Designing a nanobody against a Flavobacteriaceae acyl carrier protein

How can a binder hold a surface that is both oily and acidic? This site on an acyl carrier protein from Flavobacteriaceae sets leucine, methionine and alanine beside aspartates and glutamates. Covering nonpolar groups releases water favorably, but covering a charge is costly unless it finds a partner.

Target sequence: MKEQLIAIVKEALELENENVSLTDHLSSYESWDSLGRLSLMALIDESFDIQLSDEEFNSFETIEDLHKALVAKKQ

Starting nanobody sequence: QVQLVESGGGLVQPGGSLRLSCAASGFTLSRYFASWVRQAPGEGFEWVSSIYRNGRTRDGDSAKGRFTTSRDDAKNTLYLQMSNLQPEDTGVYYCATFSLTPSGRLRISWGQGTQVTVSS

The two are predicted to dock like this:
Amino acid sequence: MKEQLIAIVKEALELENENVSLTDHLSSYESWDSLGRLSLMALIDESFDIQLSDEEFNSFETIEDLHKALVAKKQ
Amino acid sequence: QVQLVESGGGLVQPGGSLRLSCAASGFTLSRYFASWVRQAPGEGFEWVSSIYRNGRTRDGDSAKGRFTTSRDDAKNTLYLQMSNLQPEDTGVYYCATFSLTPSGRLRISWGQGTQVTVSS
């Protein structure tokens, strides 16, 4: 799941040529705008079959926060 | 051919209501995450409201409490019901679907857009 999530974040936020780590703050990316966030929501739905709530999505600061939430929902 | 066609835009007074439609052809709309996105002149795209593949919806900050996205699977059509419209809601409203290609790339399919103008 971790590697797949990083790939999805890179694709949604157009970061394919950059090093991306779980501790990166999502808001630090210039591509973290309305369309980038929307793309990430869409790819999580397609790849993991997880529909995050507004509260959940707005609570994440890092990719690690997101990863932990996805792991918890798959259990 | 895969196609999305928006309609229902127009001129309304502040406080008014509009219902936008997005007719999909060439594919099954409910198989994809779908969203309404808008753009005001000189601005970037703004998320309005989305529907997950399972029918659950999420609203962007500007739409929360005022706009409702729905999907009619029999008509293969996405809707946006807008209420209490304000001048700030003026813009071109697009319907879009989001997916991964087999090679793992993001694909966004866009409609042509429909103009919404809120003015007295």

All structures and binding effects here are computed, not measured, and may be mistaken. Numbering runs sequentially along each chain, without an antibody scheme. Every mutation is in the binder, and each trial is made on, and compared with, the best design so far.

Trial 1. Is binding lost with Tyr52 to His, Arg53 to Lys and Arg58 to Tyr, all in CDR2? Prediction: no, it is roughly preserved, and the starting design stays. His52 hydrogen bonds to target Asp45 and Gln51 instead of the Leu52 backbone. Lys53 trades salt bridges with target Asp45 and Asp49 for one with Glu46, while Tyr58 gives up the bridge to target Asp54. Gains and losses may cancel.

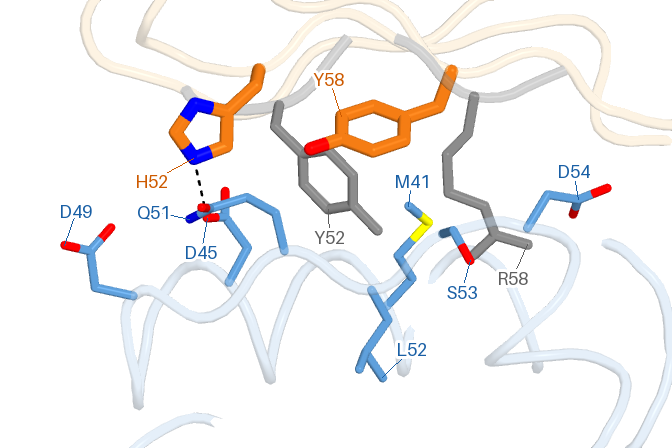
Arg58 to Tyr and Tyr52 to His near target Met41, Asp45, Gln51 and Asp54, with old side chains gray, new ones orange and target residues blue. These views use one predicted model apiece and draw its polar contacts as dashes; only those that persist from model to model count as bonds in the text.

Trial 2. Arg53 to Tyr in CDR2 would impair recognition of the target: true? Prediction: true, and the mutation is dropped. Arginine forms salt bridges with target Asp45 and Asp49. Tyrosine lies against the first and hydrogen bonds to the second, but a neutral ring probably compensates the two acids poorly.

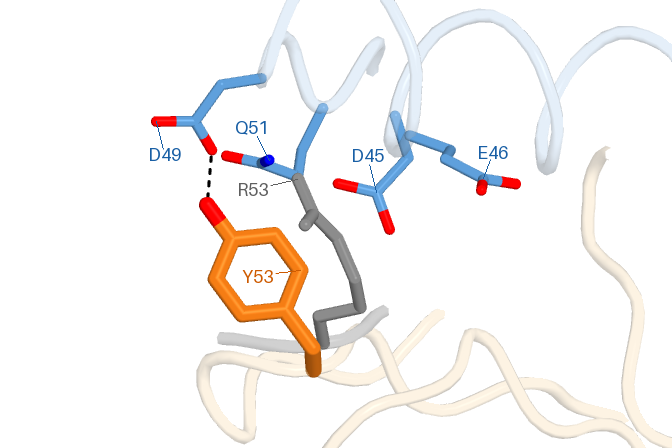
Arg53 to Tyr beside target Asp45, Glu46 and Asp49.

Trial 3. Could Phe33 to Glu in CDR1, with Ser99 to Tyr and Leu106 to Arg in CDR3, boost binding? Prediction: no, binding likely falls sharply, and the set is discarded. Originally Phe33 covers target Leu38, Met41 and Ala42, Leu106 meets Glu11 and Leu43, and Ser99 only grazes the surface. The variant cannot be placed reliably on the target. Charges at two nonpolar contacts are plausible causes, though neither is isolated.

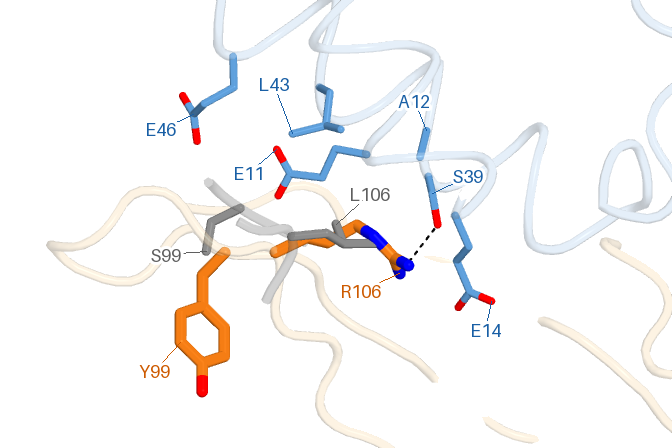
Leu106 to Arg and Ser99 to Tyr near target Glu11, Ser39, Leu43 and Glu46.

Trial 4. Would Arg58 to Glu in CDR2 make a stronger or a weaker candidate? Prediction: much stronger, and it becomes the best design so far. Glutamate loses the salt bridge to target Asp54 but hydrogen bonds to that residue's backbone and rests against Met41 and Ser53. Binder Trp47 also reaches target Asp54, and binder Tyr52 reaches Met41. A closer fit may outweigh the like charge of nearby target Glu55, though the contacts hardly explain so large a gain.

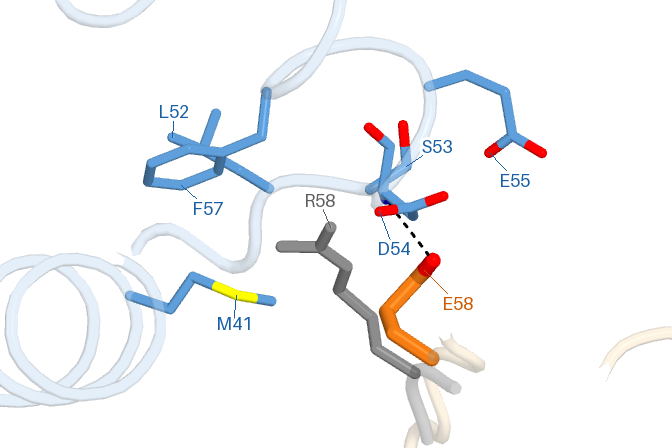
Arg58 to Glu near target Met41, Ser53, Asp54 and Glu55.

Trial 5. If Phe98 in CDR3 were changed to Asp, would you call the result a stronger or weaker binder? Prediction: far weaker, so Phe98 stays. The ring spans target Leu38, Ser39 and Ala42, whereas aspartate reaches only Ala42. It probably leaves this largely nonpolar surface uncovered while bringing an unpaired charge to it.

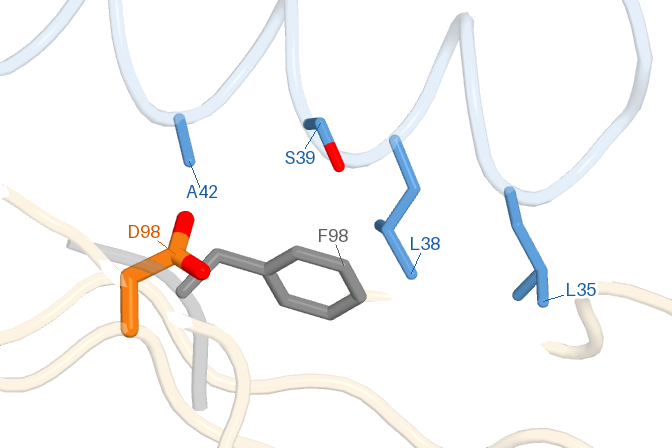
Phe98 to Asp facing target Leu35, Leu38, Ser39 and Ala42.

Trial 6. Is binding lost with Ser99 to Arg in CDR3? Prediction: no, it is about the same, and Ser99 is retained. Both side chains merely brush target Leu43 and Glu46. No salt bridge forms, which suggests that a positive charge gains little just by being near an acid.

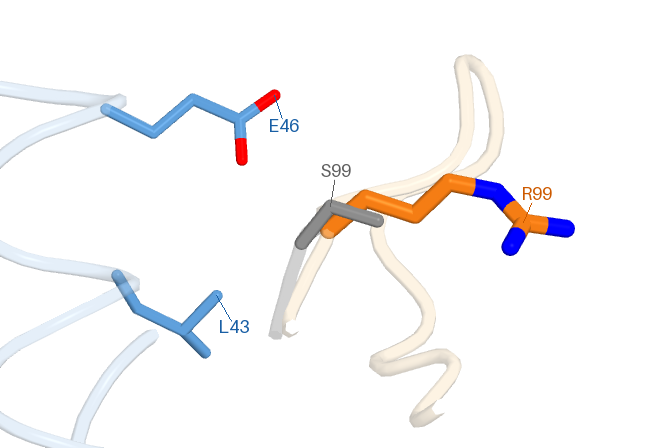
Ser99 to Arg near target Leu43 and Glu46.

Trial 7. Tyr52 to Phe in CDR2 would impair recognition: true? Prediction: not true; recognition improves, and the mutation is carried forward. Removing the hydroxyl ends a hydrogen bond to the target's Leu52 backbone, but the ring stays against Met41, Asp45 and Gln51. Binder Arg53 gains contacts with target Asp45 and Glu46, and binder Phe98 regains Leu35. The hydroxyl's bond may not have repaid the cost of shedding its water.

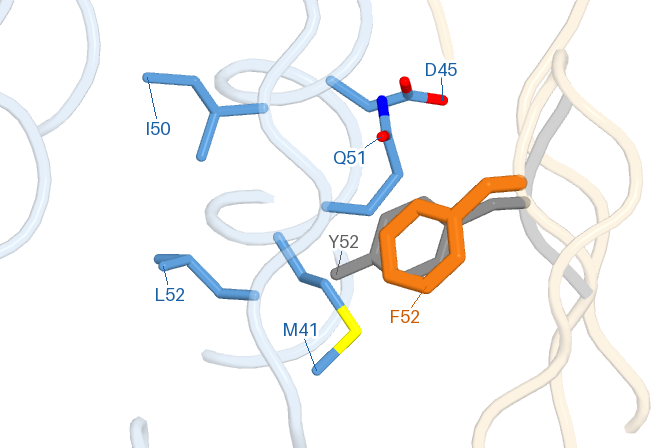
Tyr52 to Phe among target Met41, Asp45, Gln51 and Leu52.

Trial 8. Could Thr101 to Asp in CDR3 boost binding? Prediction: no, binding likely stays level, and the mutation is set aside. Neither residue makes lasting contact with the target, so the added charge presumably stays in water.

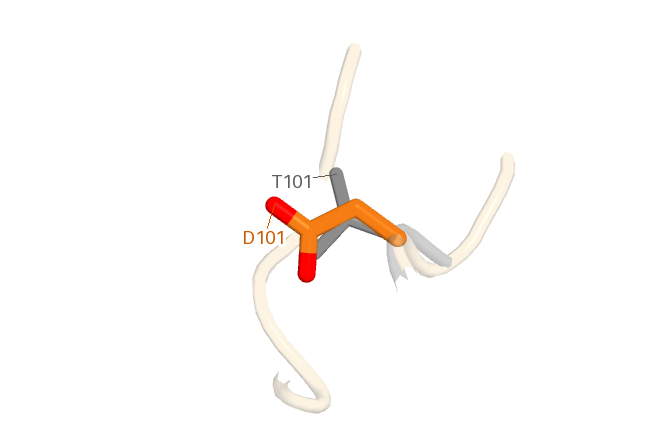
Thr101 to Asp, with no target residue close enough to draw.

Trial 9. Would Ile108 to Phe in CDR3 give a stronger or a weaker candidate? Prediction: weaker, it seems, so Ile108 stays. Isoleucine just skims target Ser39, and phenylalanine finds no stable contact. Binder Phe98 and Trp110 lose target Leu35 as binder Phe45 gains it, and binder Lys64 loses its salt bridge to Asp54. The larger ring may disturb its neighbors.

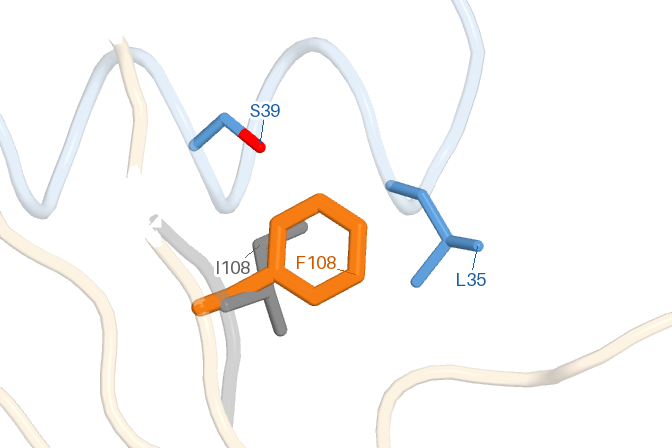
Ile108 to Phe near target Leu35 and Ser39.

Trial 10. With Phe98 to Tyr, Leu100 to Val and Leu106 to Gly in CDR3, would you call the binder stronger or weaker? Prediction: much weaker, and none is kept. Tyr98 hydrogen bonds to target Glu11 and reaches Leu43 but leaves Leu35 and Leu38. Both leucines had covered target Leu43 and made backbone hydrogen bonds, Leu100 to Glu46 and Leu106 to Glu11. Their smaller replacements lose hold of the target. Lost nonpolar coverage is a likely cause, but the blame cannot be divided.

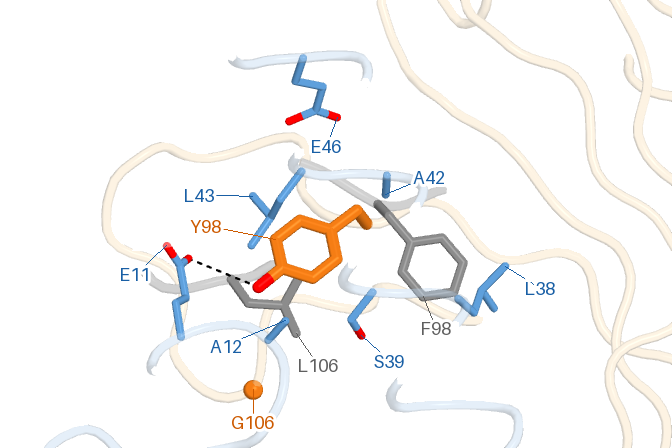
Phe98 to Tyr and Leu106 to Gly near target Glu11, Leu38, Ala42 and Leu43.

Trial 11. Is binding lost with Phe98 to His in CDR3? Prediction: no, it is largely preserved, though without a gain Phe98 stays. Histidine misses target Leu35 but still covers Leu38, Ser39 and Ala42. Set beside the aspartate result, this suggests that a flat, mostly uncharged ring suits the position.

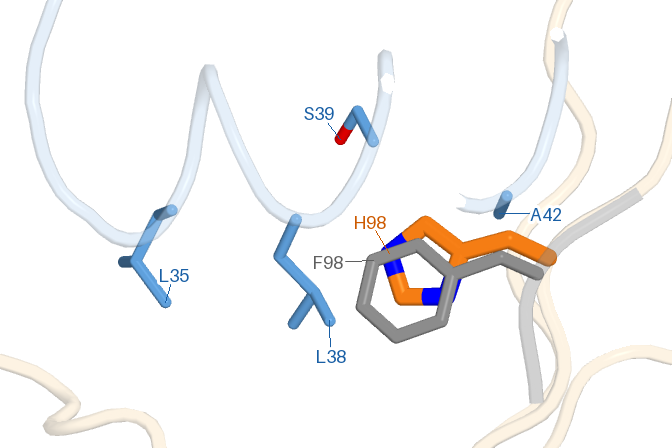
Phe98 to His facing target Leu35, Leu38, Ser39 and Ala42.

Trial 12. Tyr32 to Arg and Ser35 to Thr in CDR1, with Thr101 to Asp in CDR3, would impair recognition: true? Prediction: not true; recognition improves, and all three enter the best design so far. Positions 32 and 101 have no persistent target contact before or after, and Thr35 touches target Leu38 more lightly than serine did. Binder Leu100 gains packing against target Glu46, while binder Lys64 loses its bridge to Asp54. These contacts do not explain the gain, and no single mutation can be credited.

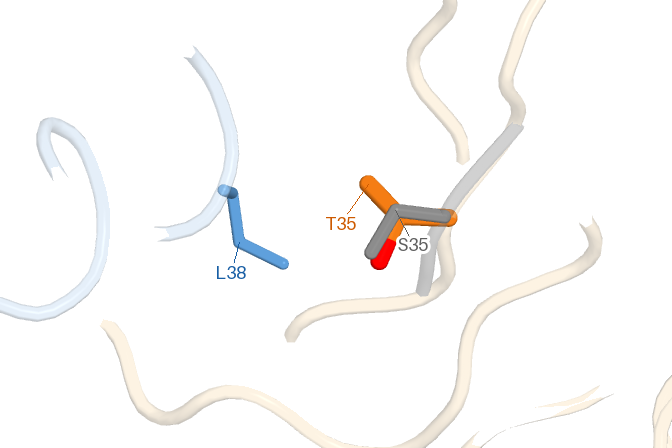
Ser35 to Thr beside target Leu38.

Trial 13. Could Leu100 to His in CDR3 boost binding? Prediction: no, it likely reduces binding, so Leu100 stays. Leucine lies against target Leu43 and Glu46, with its backbone bonded to Glu46. Histidine instead hydrogen bonds to target Glu11, against which binder Arg105 no longer packs. The new polar contact seems a poor exchange for the leucine's fit.

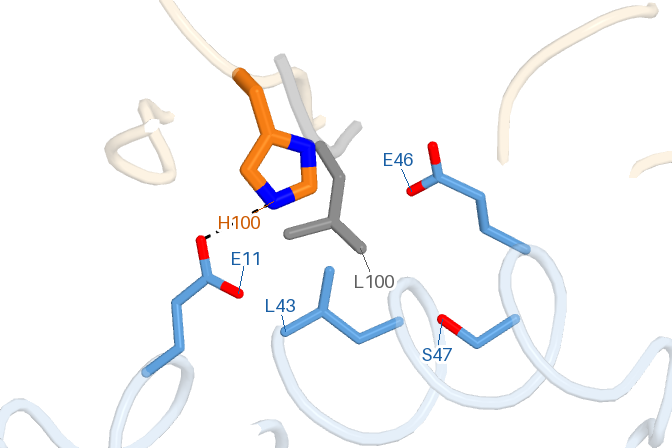
Leu100 to His near target Glu11, Leu43 and Glu46.

Trial 14. Would Glu58 to Arg in CDR2, with Leu100 to Arg and Arg105 to Tyr in CDR3, make a stronger or a weaker candidate? Prediction: far weaker, and the set is rejected. Arg58 bonds to the target backbone at Gln51 and Leu52 instead of Asp54. Arg100 bridges target Glu11 and Glu46 but abandons Leu43, and Tyr105 loses arginine's salt bridge to Glu11. Undoing trial 4 probably contributes, although all three mutations could matter.

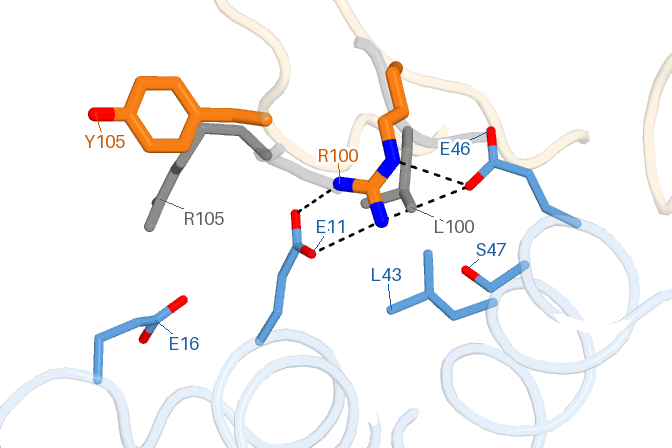
Leu100 to Arg and Arg105 to Tyr near target Glu11, Leu43 and Glu46.

Trial 15. If Ser50 in CDR2 became Arg, would you call the binder stronger or weaker? Prediction: weaker, so Ser50 remains. Serine scarcely reaches target Leu38, while arginine presses against Met41 and forms a salt bridge with Asp54. The added contacts do not account for the decline; fitting a bulky charged group here may cost more than it returns.

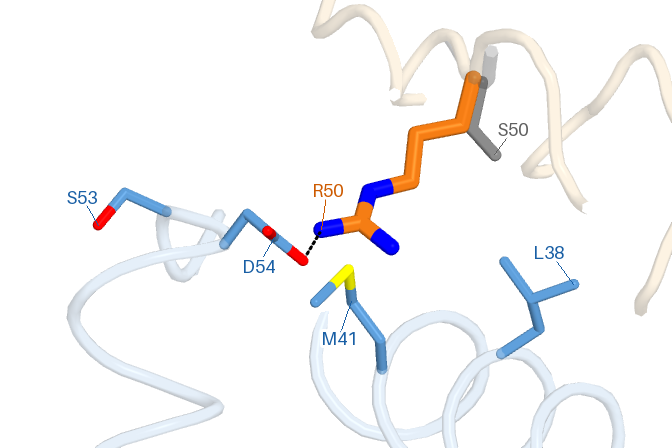
Ser50 to Arg near target Leu38, Met41 and Asp54.

Trial 16. Is binding lost with Thr35 to Asn in CDR1? Prediction: yes, binding declines, and Thr35 is kept. Asparagine makes fuller contact with target Leu38 than threonine does, but a leucine side chain offers its amide no hydrogen bond, which may explain the penalty.

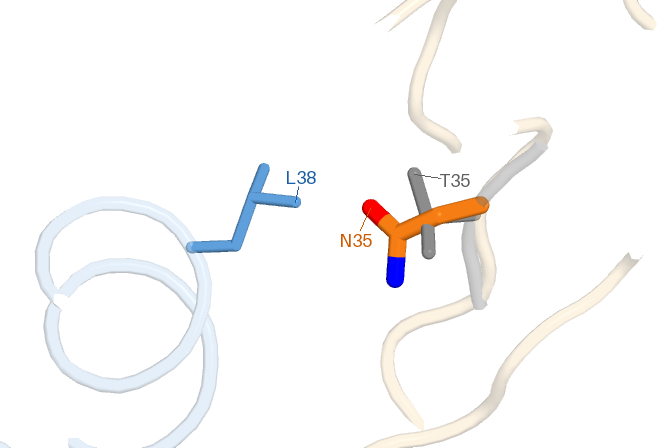
Thr35 to Asn beside target Leu38.

Trial 17. Arg53 to Ala in CDR2 would impair recognition: true? Prediction: true, and severely, so Arg53 stays. Alanine keeps a hydrogen bond from its backbone to target Asp45, but loses the salt bridges to Asp45 and Asp49 and the packing against Asp45 and Glu46. Together with the tyrosine result, this suggests that both reach and positive charge matter here.

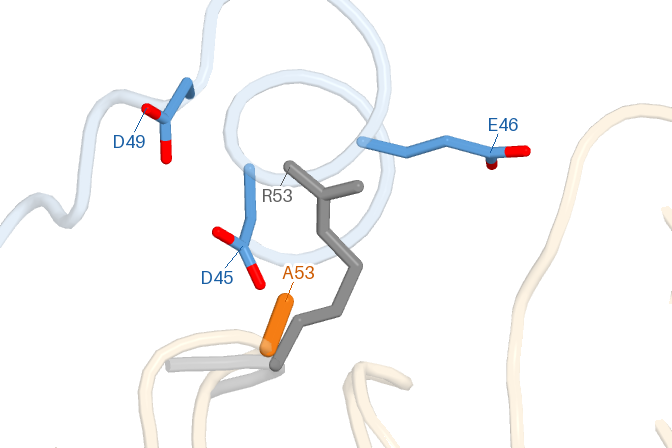
Arg53 to Ala beside target Asp45, Glu46 and Asp49.

Trial 18. Could Phe33 to Trp in CDR1, with Leu100 to Lys and Arg105 to Asp in CDR3, boost binding? Prediction: no, it likely weakens binding greatly, and none is adopted. Trp33 still covers target Leu38, Met41 and Ala42 and adds a backbone hydrogen bond with Glu46. Lys100 leaves target Leu43 and Glu46 for a salt bridge with Glu11, while Asp105 loses arginine's bridge to that acid. The CDR3 losses look the likelier cause, but tryptophan is not tested alone.

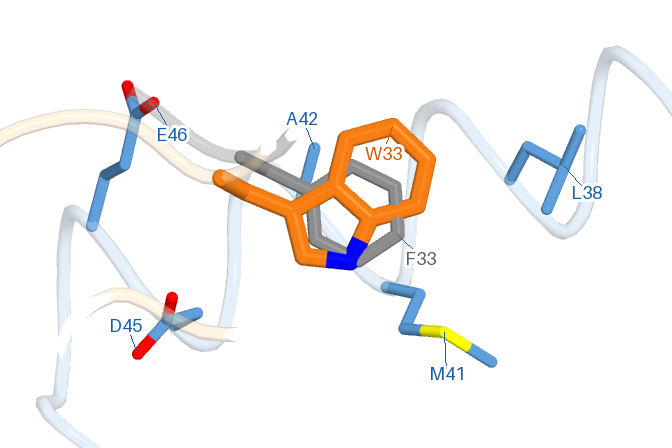
Phe33 to Trp near target Leu38, Met41, Ala42 and Glu46.

The overall best is the design from trial 12, carrying Tyr32 to Arg, Ser35 to Thr, Tyr52 to Phe, Arg58 to Glu and Thr101 to Asp. It is predicted to bind far better than the start, with a confidently modelled interface.

Final nanobody sequence: QVQLVESGGGLVQPGGSLRLSCAASGFTLSRRFATWVRQAPGEGFEWVSSIFRNGRTEDGDSAKGRFTTSRDDAKNTLYLQMSNLQPEDTGVYYCATFSLDPSGRLRISWGQGTQVTVSS

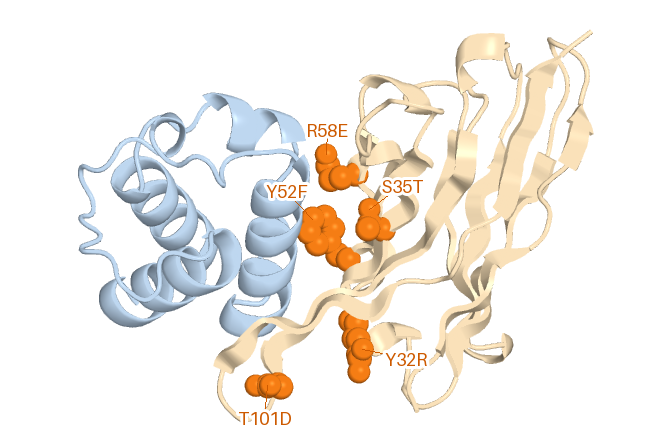
The whole final complex, with the target pale blue, the binder pale orange and side chains that differ from the start as orange spheres.

What does this target want from a binder? Over the helical patch of target Leu35, Leu38, Met41, Ala42 and Leu43, the predictions favor rings and leucines: binder Phe33, Trp47, Phe52, Phe98, Leu100 and Leu106, with histidine tolerated at 98. At the acidic edges they favor binder Arg53 against target Asp45 and Asp49, and retain Arg105 against target Glu11. Beside target Ser53 and Asp54, they prefer binder Glu58, bonded to the backbone, over arginine.

The predictions disfavor aspartate at binder position 98, replacing Leu100 with polar or charged groups, and removing the charge at 53. They also argue against arginine at 50, asparagine at 35 and phenylalanine at 108. On this acidic target, an extra salt bridge alone is no assurance of better predicted binding, especially when it comes at the expense of nonpolar packing.